The target is a DUF1330 domain-containing protein from Pseudomonadota.

Target sequence: MAAWLVVTAHLKDREAFMSCGYAQAAADALISYGGTYVVRAPGGTVLEGEGKDGGSIVVSEWPDRAAALAFWNSPEYSSAKVLREGLADITVTLVGT

Starting minibinder sequence: SMEEVLREIREFLREFNAQWGAVVARQMAEQPGLTKSEARIAVGKTPQGKRMRAAFYRRMAELDRKYDEAEAARQ

Folding the sequences together gives this model.
Amino acid sequence: MAAWLVVTAHLKDREAFMSCGYAQAAADALISYGGTYVVRAPGGTVLEGEGKDGGSIVVSEWPDRAAALAFWNSPEYSSAKVLREGLADITVTLVGT
Amino acid sequence: SMEEVLREIREFLREFNAQWGAVVARQMAEQPGLTKSEARIAVGKTPQGKRMRAAFYRRMAELDRKYDEAEAARQ
Repeated sequence: MAAWLVVTAHLKDREAFMSCGYAQAAADALISYGGTYVVRAPGGTVLEGEGKDGGSIVVSEWPDRAAALAFWNSPEYSSAKVLREGLADITVTLVGT
Repeated sequence: SMEEVLREIREFLREFNAQWGAVVARQMAEQPGLTKSEARIAVGKTPQGKRMRAAFYRRMAELDRKYDEAEAARQ
């Protein structure tokens, strides 16, 4: 079994986002809960559908859906999410079992 | 260049994942009762795992800066 968290992010204030501590806290929590980054690619181009060019795509892989949700709902990640409030438009999709 | 930065990101992830995977496999061999999920979490709490996580973040931050520089030069 495997699960993935698929993130599309558009930063509203890159300087604030990069200095607020979210990226470090999120990466630390993600790896410590057993996740693995498998895609990290900025500068997306939309080929079809609604969306904006320039988004970042981040995909993490998890042993199963429960592990991904344990990270997502963790105290560590919940604290990290607060740091980025208002600084980016983010969509997170969980797929897999 | 932008192409070079994107290549560096991809190669860094591949290298880190291989190294991390090897440490996890070793943990599972030393403690046969661990599942892969348990071993991944356990490795993350060890001194080695903590050093690898810190190194991952530092390199990721460096690559973010390189991307910003390449993007600025492109515009």

All structures and changes in binding described here were predicted by computation, not measured.

## Variant 1: Y57Q

The Y57Q variant's predicted grip on the target was about as tight as the starting design's. In binder helix 3, Y57 had rested against target A23 and Q24. Glutamine lost A23 but stayed against Q24 and hydrogen-bonded to its backbone, perhaps an even trade. The change was not kept.

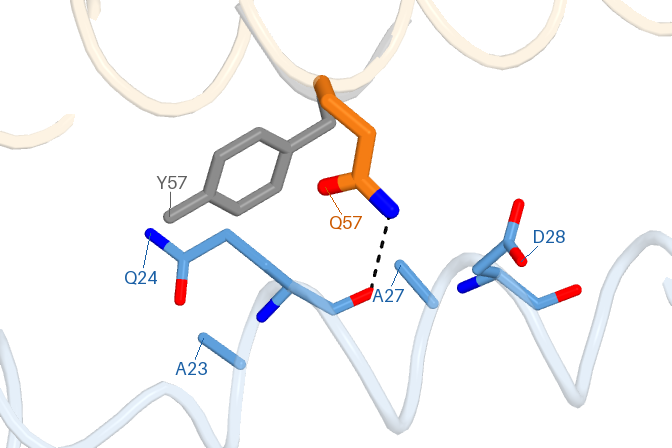
Y57Q beside target A23, Q24, A27 and D28, with the old side chain gray, the new one orange and target residues blue. Dashes in these pictures mark polar contacts in a single prediction; only those that persist from model to model count as bonds in the text.

## Variant 2: N17S

As far as predicted binding went, N17S was highly detrimental. N17, in binder helix 1, had hydrogen-bonded to the backbone of Y37 in a target strand. The variant could not be placed reliably, so its contacts were unknown, but serine may have been too short to make that bond.

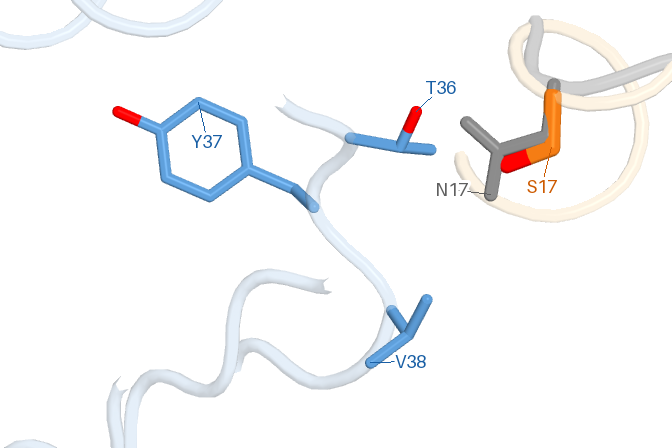
N17S laid onto the earlier design's pose, near target T36, Y37 and V38.

## Variant 3: I41S

Against the target, I41S registered no real change in modelled binding. I41, in binder helix 2, had leaned on target Y33, whereas serine only grazed target S32. Binder R53 gained a hydrogen bond to the backbone of target D28, which may have offset the loss. The starting design remained the best so far.

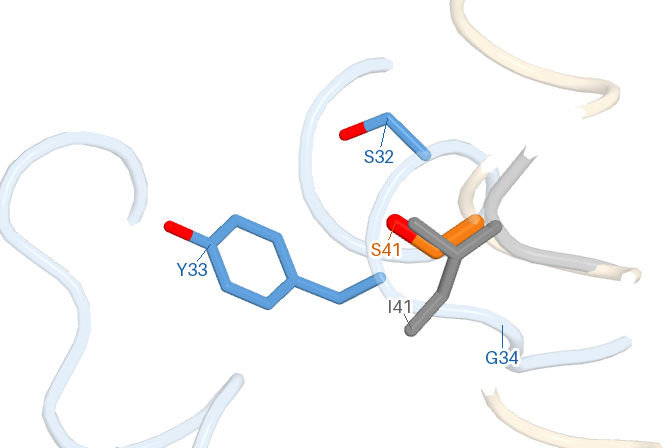
I41S near target S32, Y33 and G34.

## Variant 4: L13F + D64N

Consider L13F + D64N, which greatly worsened predicted binding. In binder helix 1, L13 had lain against target V39 and R40, while D64 in helix 3 had touched target M18 and formed a salt bridge with that same arginine. The variant had no dependable pose. A bulky ring could have crowded the target strand, and a neutral amide cannot form a salt bridge, but neither change was tested alone.

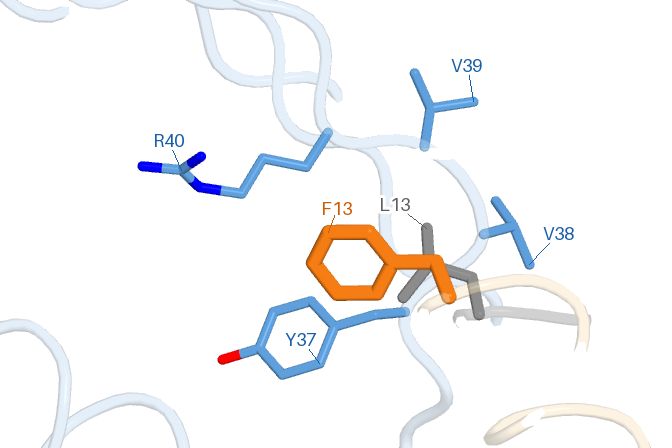
L13F with target Y37, V38, V39 and R40.

## Variant 5: K36E

The K36E variant's predicted grip was far tighter than before. K36, in binder helix 2, had made no lasting contact with the target. Glutamate settled against P63 in a target loop, while binder R40 lost its contact with that proline. This small exchange hardly explained so large a gain, though the charge reversal may have contributed. K36E was carried forward.

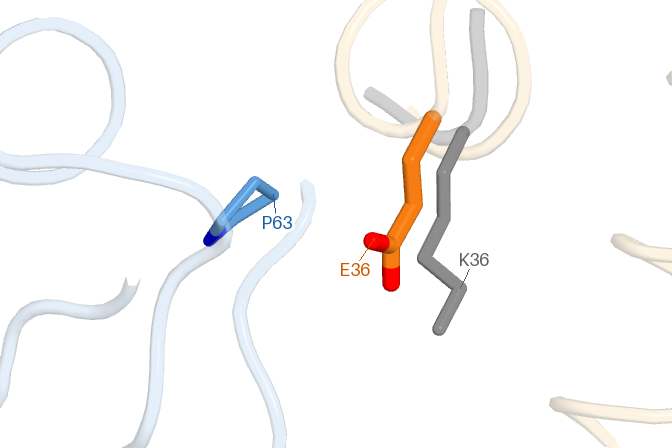
K36E beside target P63.

## Variant 6: R53H + D64E

For modelled binding, R53H + D64E in helix 3 was strongly detrimental. Binder R53 had formed a salt bridge with target D28 and touched target I31 and S32. Histidine contacted target A27, D28 and I31, with a hydrogen bond replacing the bridge. Binder E64 kept the bridge to target R40 but lost target M18, and binder I9, F16 and N17 each lost a contact. Either change could have unsettled the fit.

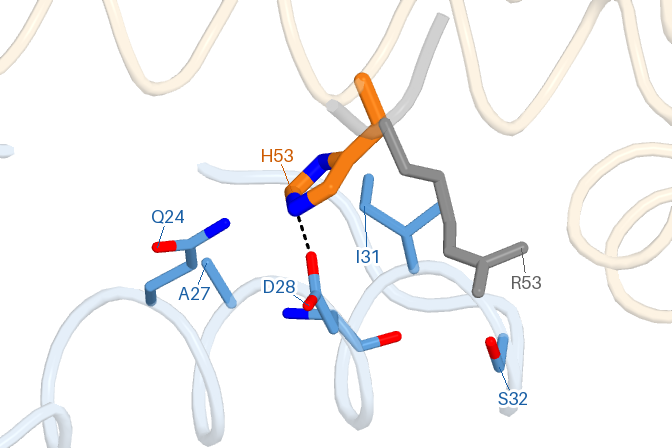
R53H among target Q24, A27, D28, I31 and S32.

## Variant 7: L6I

L6I marked a regression in predicted binding from the best design so far. L6, in binder helix 1, had sat against P42 in a target loop, which isoleucine scarcely reached, possibly because it branches closer to the backbone. Binder N17 also lost target T36. New contacts from binder L13 to target Y37 and binder Y67 to target R14 evidently did not compensate.

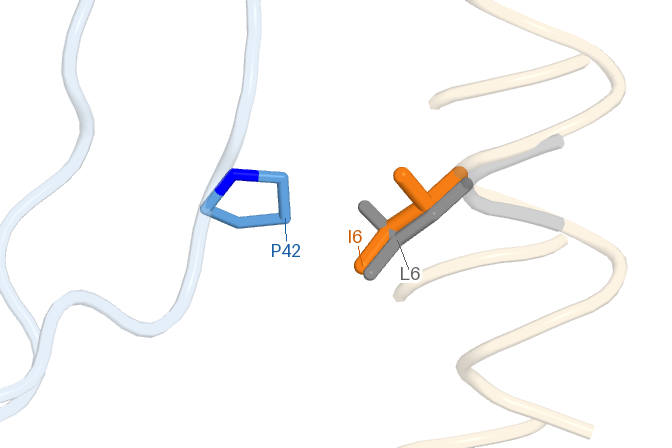
L6I next to target P42.

## Variant 8: Y67G

Take Y67G, which improved computed binding. Y67, in binder helix 3, had rested on target P42, and glycine only brushed it. However, binder M2 now met target P42 and G43, and binder L6 reached target A41. Removing the ring may have let helix 1 settle against this stretch, outweighing a lost contact between binder Y57 and target A23. Y67G was kept alongside K36E.

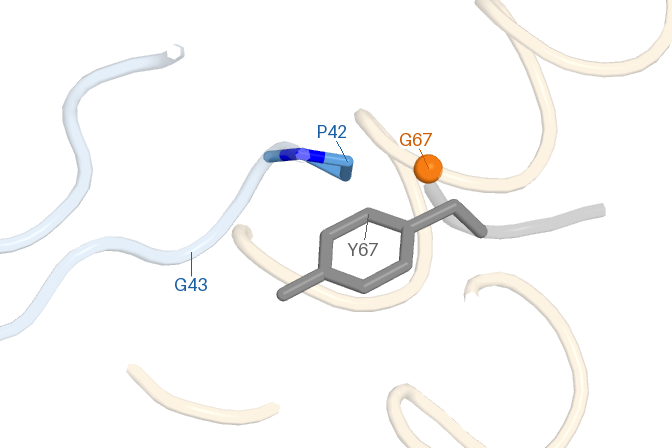
Y67G beside target P42 and G43.

## Variant 9: M2R + Y57L

The M2R + Y57L variant's expected grip was far looser than that of the best design so far. Binder M2 had lain against target P42 and G43, and binder Y57 against target Q24 and D28. No trustworthy pose emerged for the variant. A charged arginine may suit that proline-glycine loop poorly, but its effect could not be separated from the leucine's.

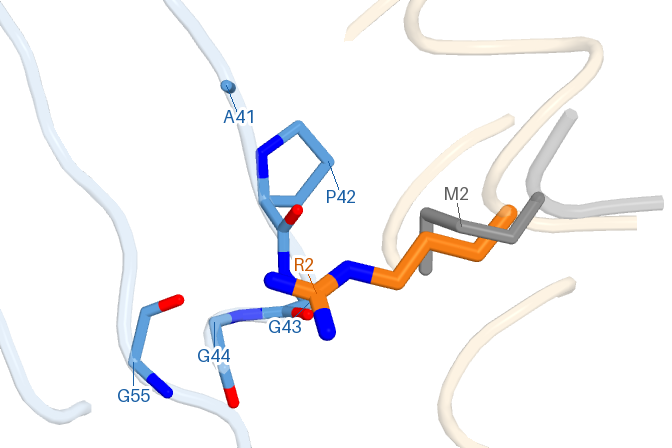
M2R laid onto the earlier design's pose, near target A41, P42, G43 and G44.

## Variant 10: R53K

As far as computed binding went, R53K was detrimental. Lysine preserved the salt bridge to target D28 and the contact with target I31, and it hydrogen-bonded to target S32, where arginine had packed. Farther away, binder Y57 regained target A23, but binder M2 lost target G43, and binder E36 and S37 both lost target P63. Keeping the charge was apparently not enough to preserve the wider fit.

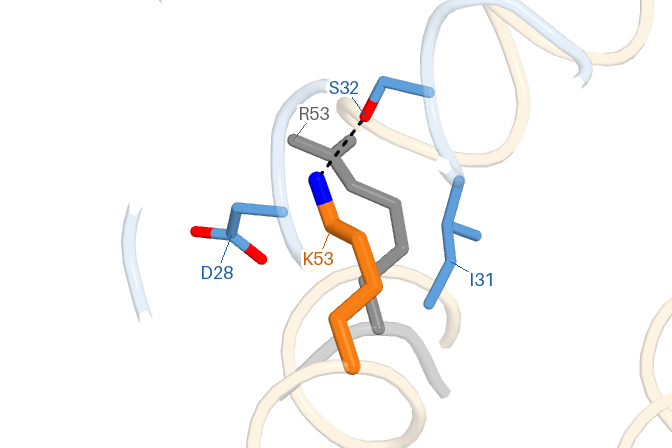
R53K with target D28, I31 and S32.

## Variant 11: E36D + S37T

E36D + S37T was a step back in predicted binding. Both original residues in binder helix 2 had pressed against target P63. The shorter aspartate hardly reached it, and the branched threonine only skimmed target Y33, P63 and A67. Binder R40 lost a hydrogen bond to target T36, and binder I41 and R53 lost contacts too. This suggested a looser seat for helix 2, which either change might have caused.

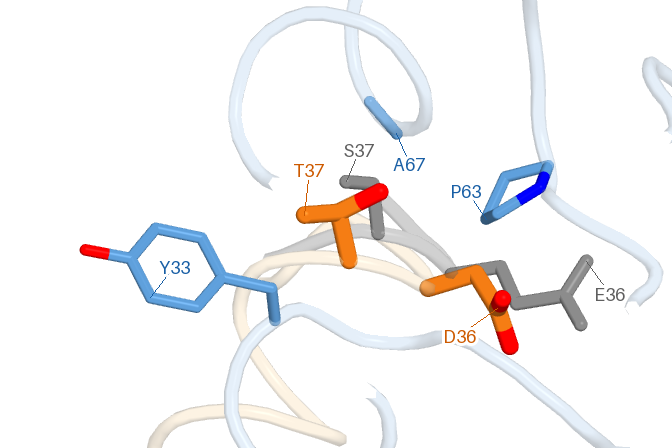
E36D + S37T near target Y33, P63 and A67.

## Variant 12: N17Q

Consider N17Q, which worsened modelled binding. Binder N17 had touched target T36 and hydrogen-bonded to the backbone of target Y37. Glutamine, one carbon longer, made only glancing contact with target T36, Y37 and V38, and several contacts shifted elsewhere. Together with N17S, this suggested that the backbone bond depended on asparagine's particular reach.

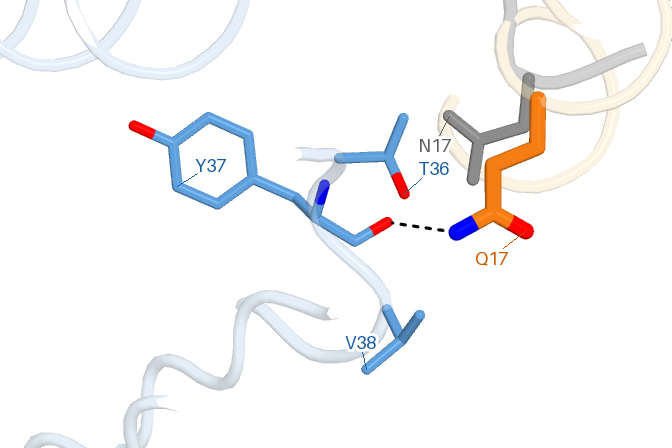
N17Q alongside target T36, Y37 and V38.

## Variant 13: G44A + Y57I

The G44A + Y57I variant's computed grip was tighter than before. In binder helix 2, G44 had lacked a steady partner, whereas alanine met target S32. Binder I57 retained the tyrosine's contacts with target Q24 and D28. Meanwhile, binder N17 and R40 lost their contacts with target T36, and binder R53 stopped packing against target S32. Alanine may have filled a gap or steadied its helix, but neither change could be credited alone. Both were carried forward.

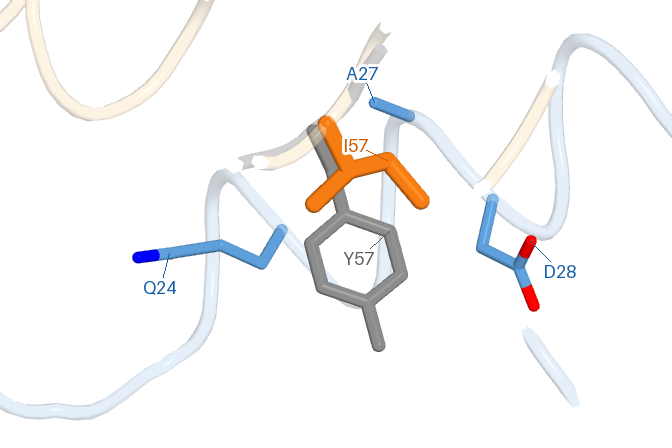
Y57I beside target Q24, A27 and D28.

## Variant 14: A61N + D68L

In terms of predicted binding, A61N + D68L in helix 3 was about neutral. Binder A61 had touched target Q24, and asparagine hydrogen-bonded to it instead. Leucine gave up binder D68's salt bridge to target R14, kept target M18 and added target L11, while binder M2 lost target G43. Gains and losses may have balanced, and the pair was not kept.

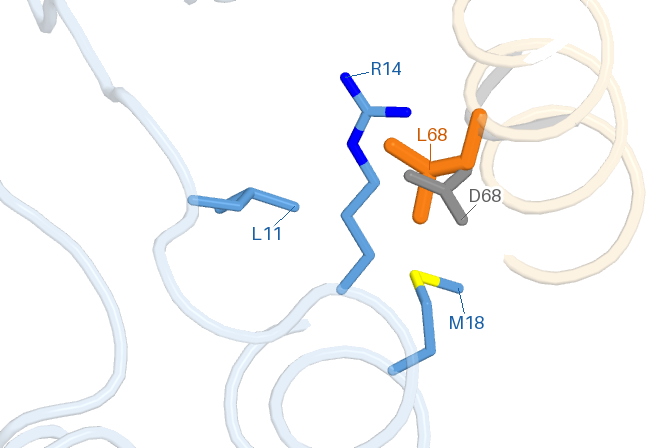
D68L with target L11, R14 and M18.

## Variant 15: E71D

E71D came out level with the best design so far in modelled binding. E71, near the end of binder helix 3, had touched target G54. Aspartate instead formed a salt bridge with target R14, and binder M2 lost target G43. A new ion pair can bring little net benefit, since both charges must shed water to meet. The change was set aside.

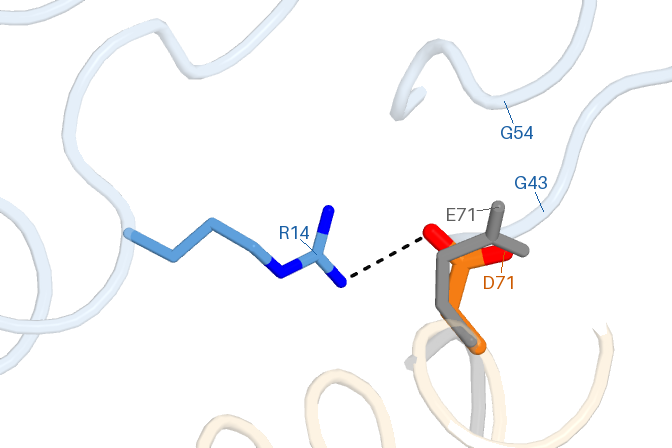
E71D near target R14, G43 and G54.

## Variant 16: I41V

Take I41V, which left predicted binding essentially alone. Valine, one carbon smaller, kept the contact between binder helix 2 and target Y33. As with I41S, the position seemed tolerant of a smaller side chain, and isoleucine stayed.

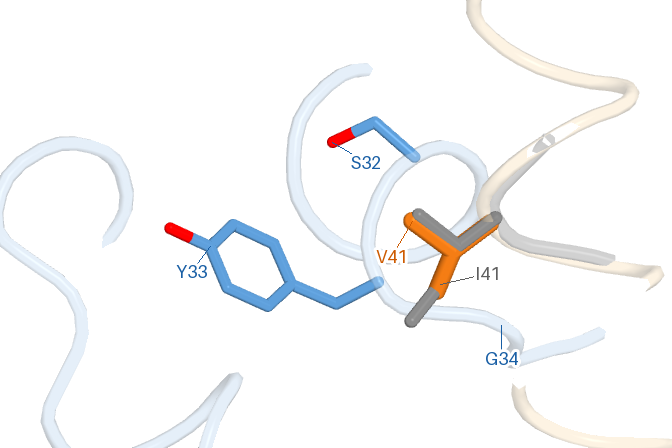
I41V beside target S32, Y33 and G34.

## The best design and what the target favors

The best design overall was variant 13, carrying K36E + G44A + Y57I + Y67G. It had a confidently modelled interface and was predicted to bind far better than the start.

Final sequence: SMEEVLREIREFLREFNAQWGAVVARQMAEQPGLTESEARIAVAKTPQGKRMRAAFIRRMAELDRKGDEAEAARQ

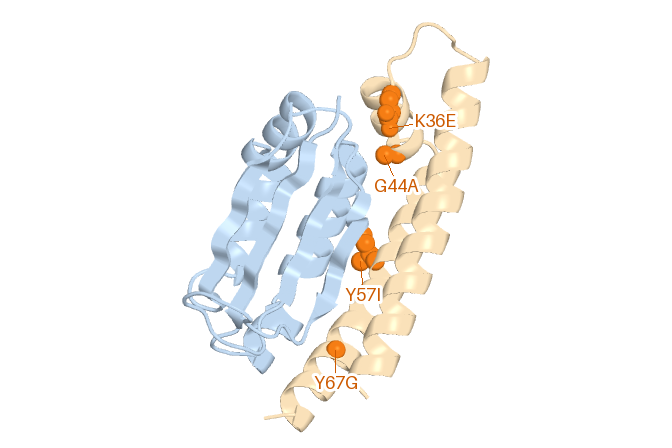
The whole final complex, with the target pale blue, the binder pale orange and side chains that differ from the start as orange spheres.

The predictions favored a binder with nonpolar M2, L6, I9 and L13 along target Y37 to G43, and asparagine at position 17 to bond with the target backbone. Binder F16, W20 and F56 gathered around target I31, although they were never varied. In helix 2, the preferred design placed E36 and S37 against target P63, and A44 against target S32. In helix 3, it paired R53 with target D28 and D64 with target R40, with I57 against target Q24 and D28 and glycine rather than tyrosine at position 67. Binder positions 41, 61, 68 and 71 tolerated the changes tried.

The predictions disfavored shortening or lengthening binder N17, and even the conservative L6I and R53K. They also disfavored L13F + D64N, R53H + D64E, M2R + Y57L and E36D + S37T, though only as pairs. At the sensitive positions, the right charge or polarity did not appear sufficient without the right length and shape.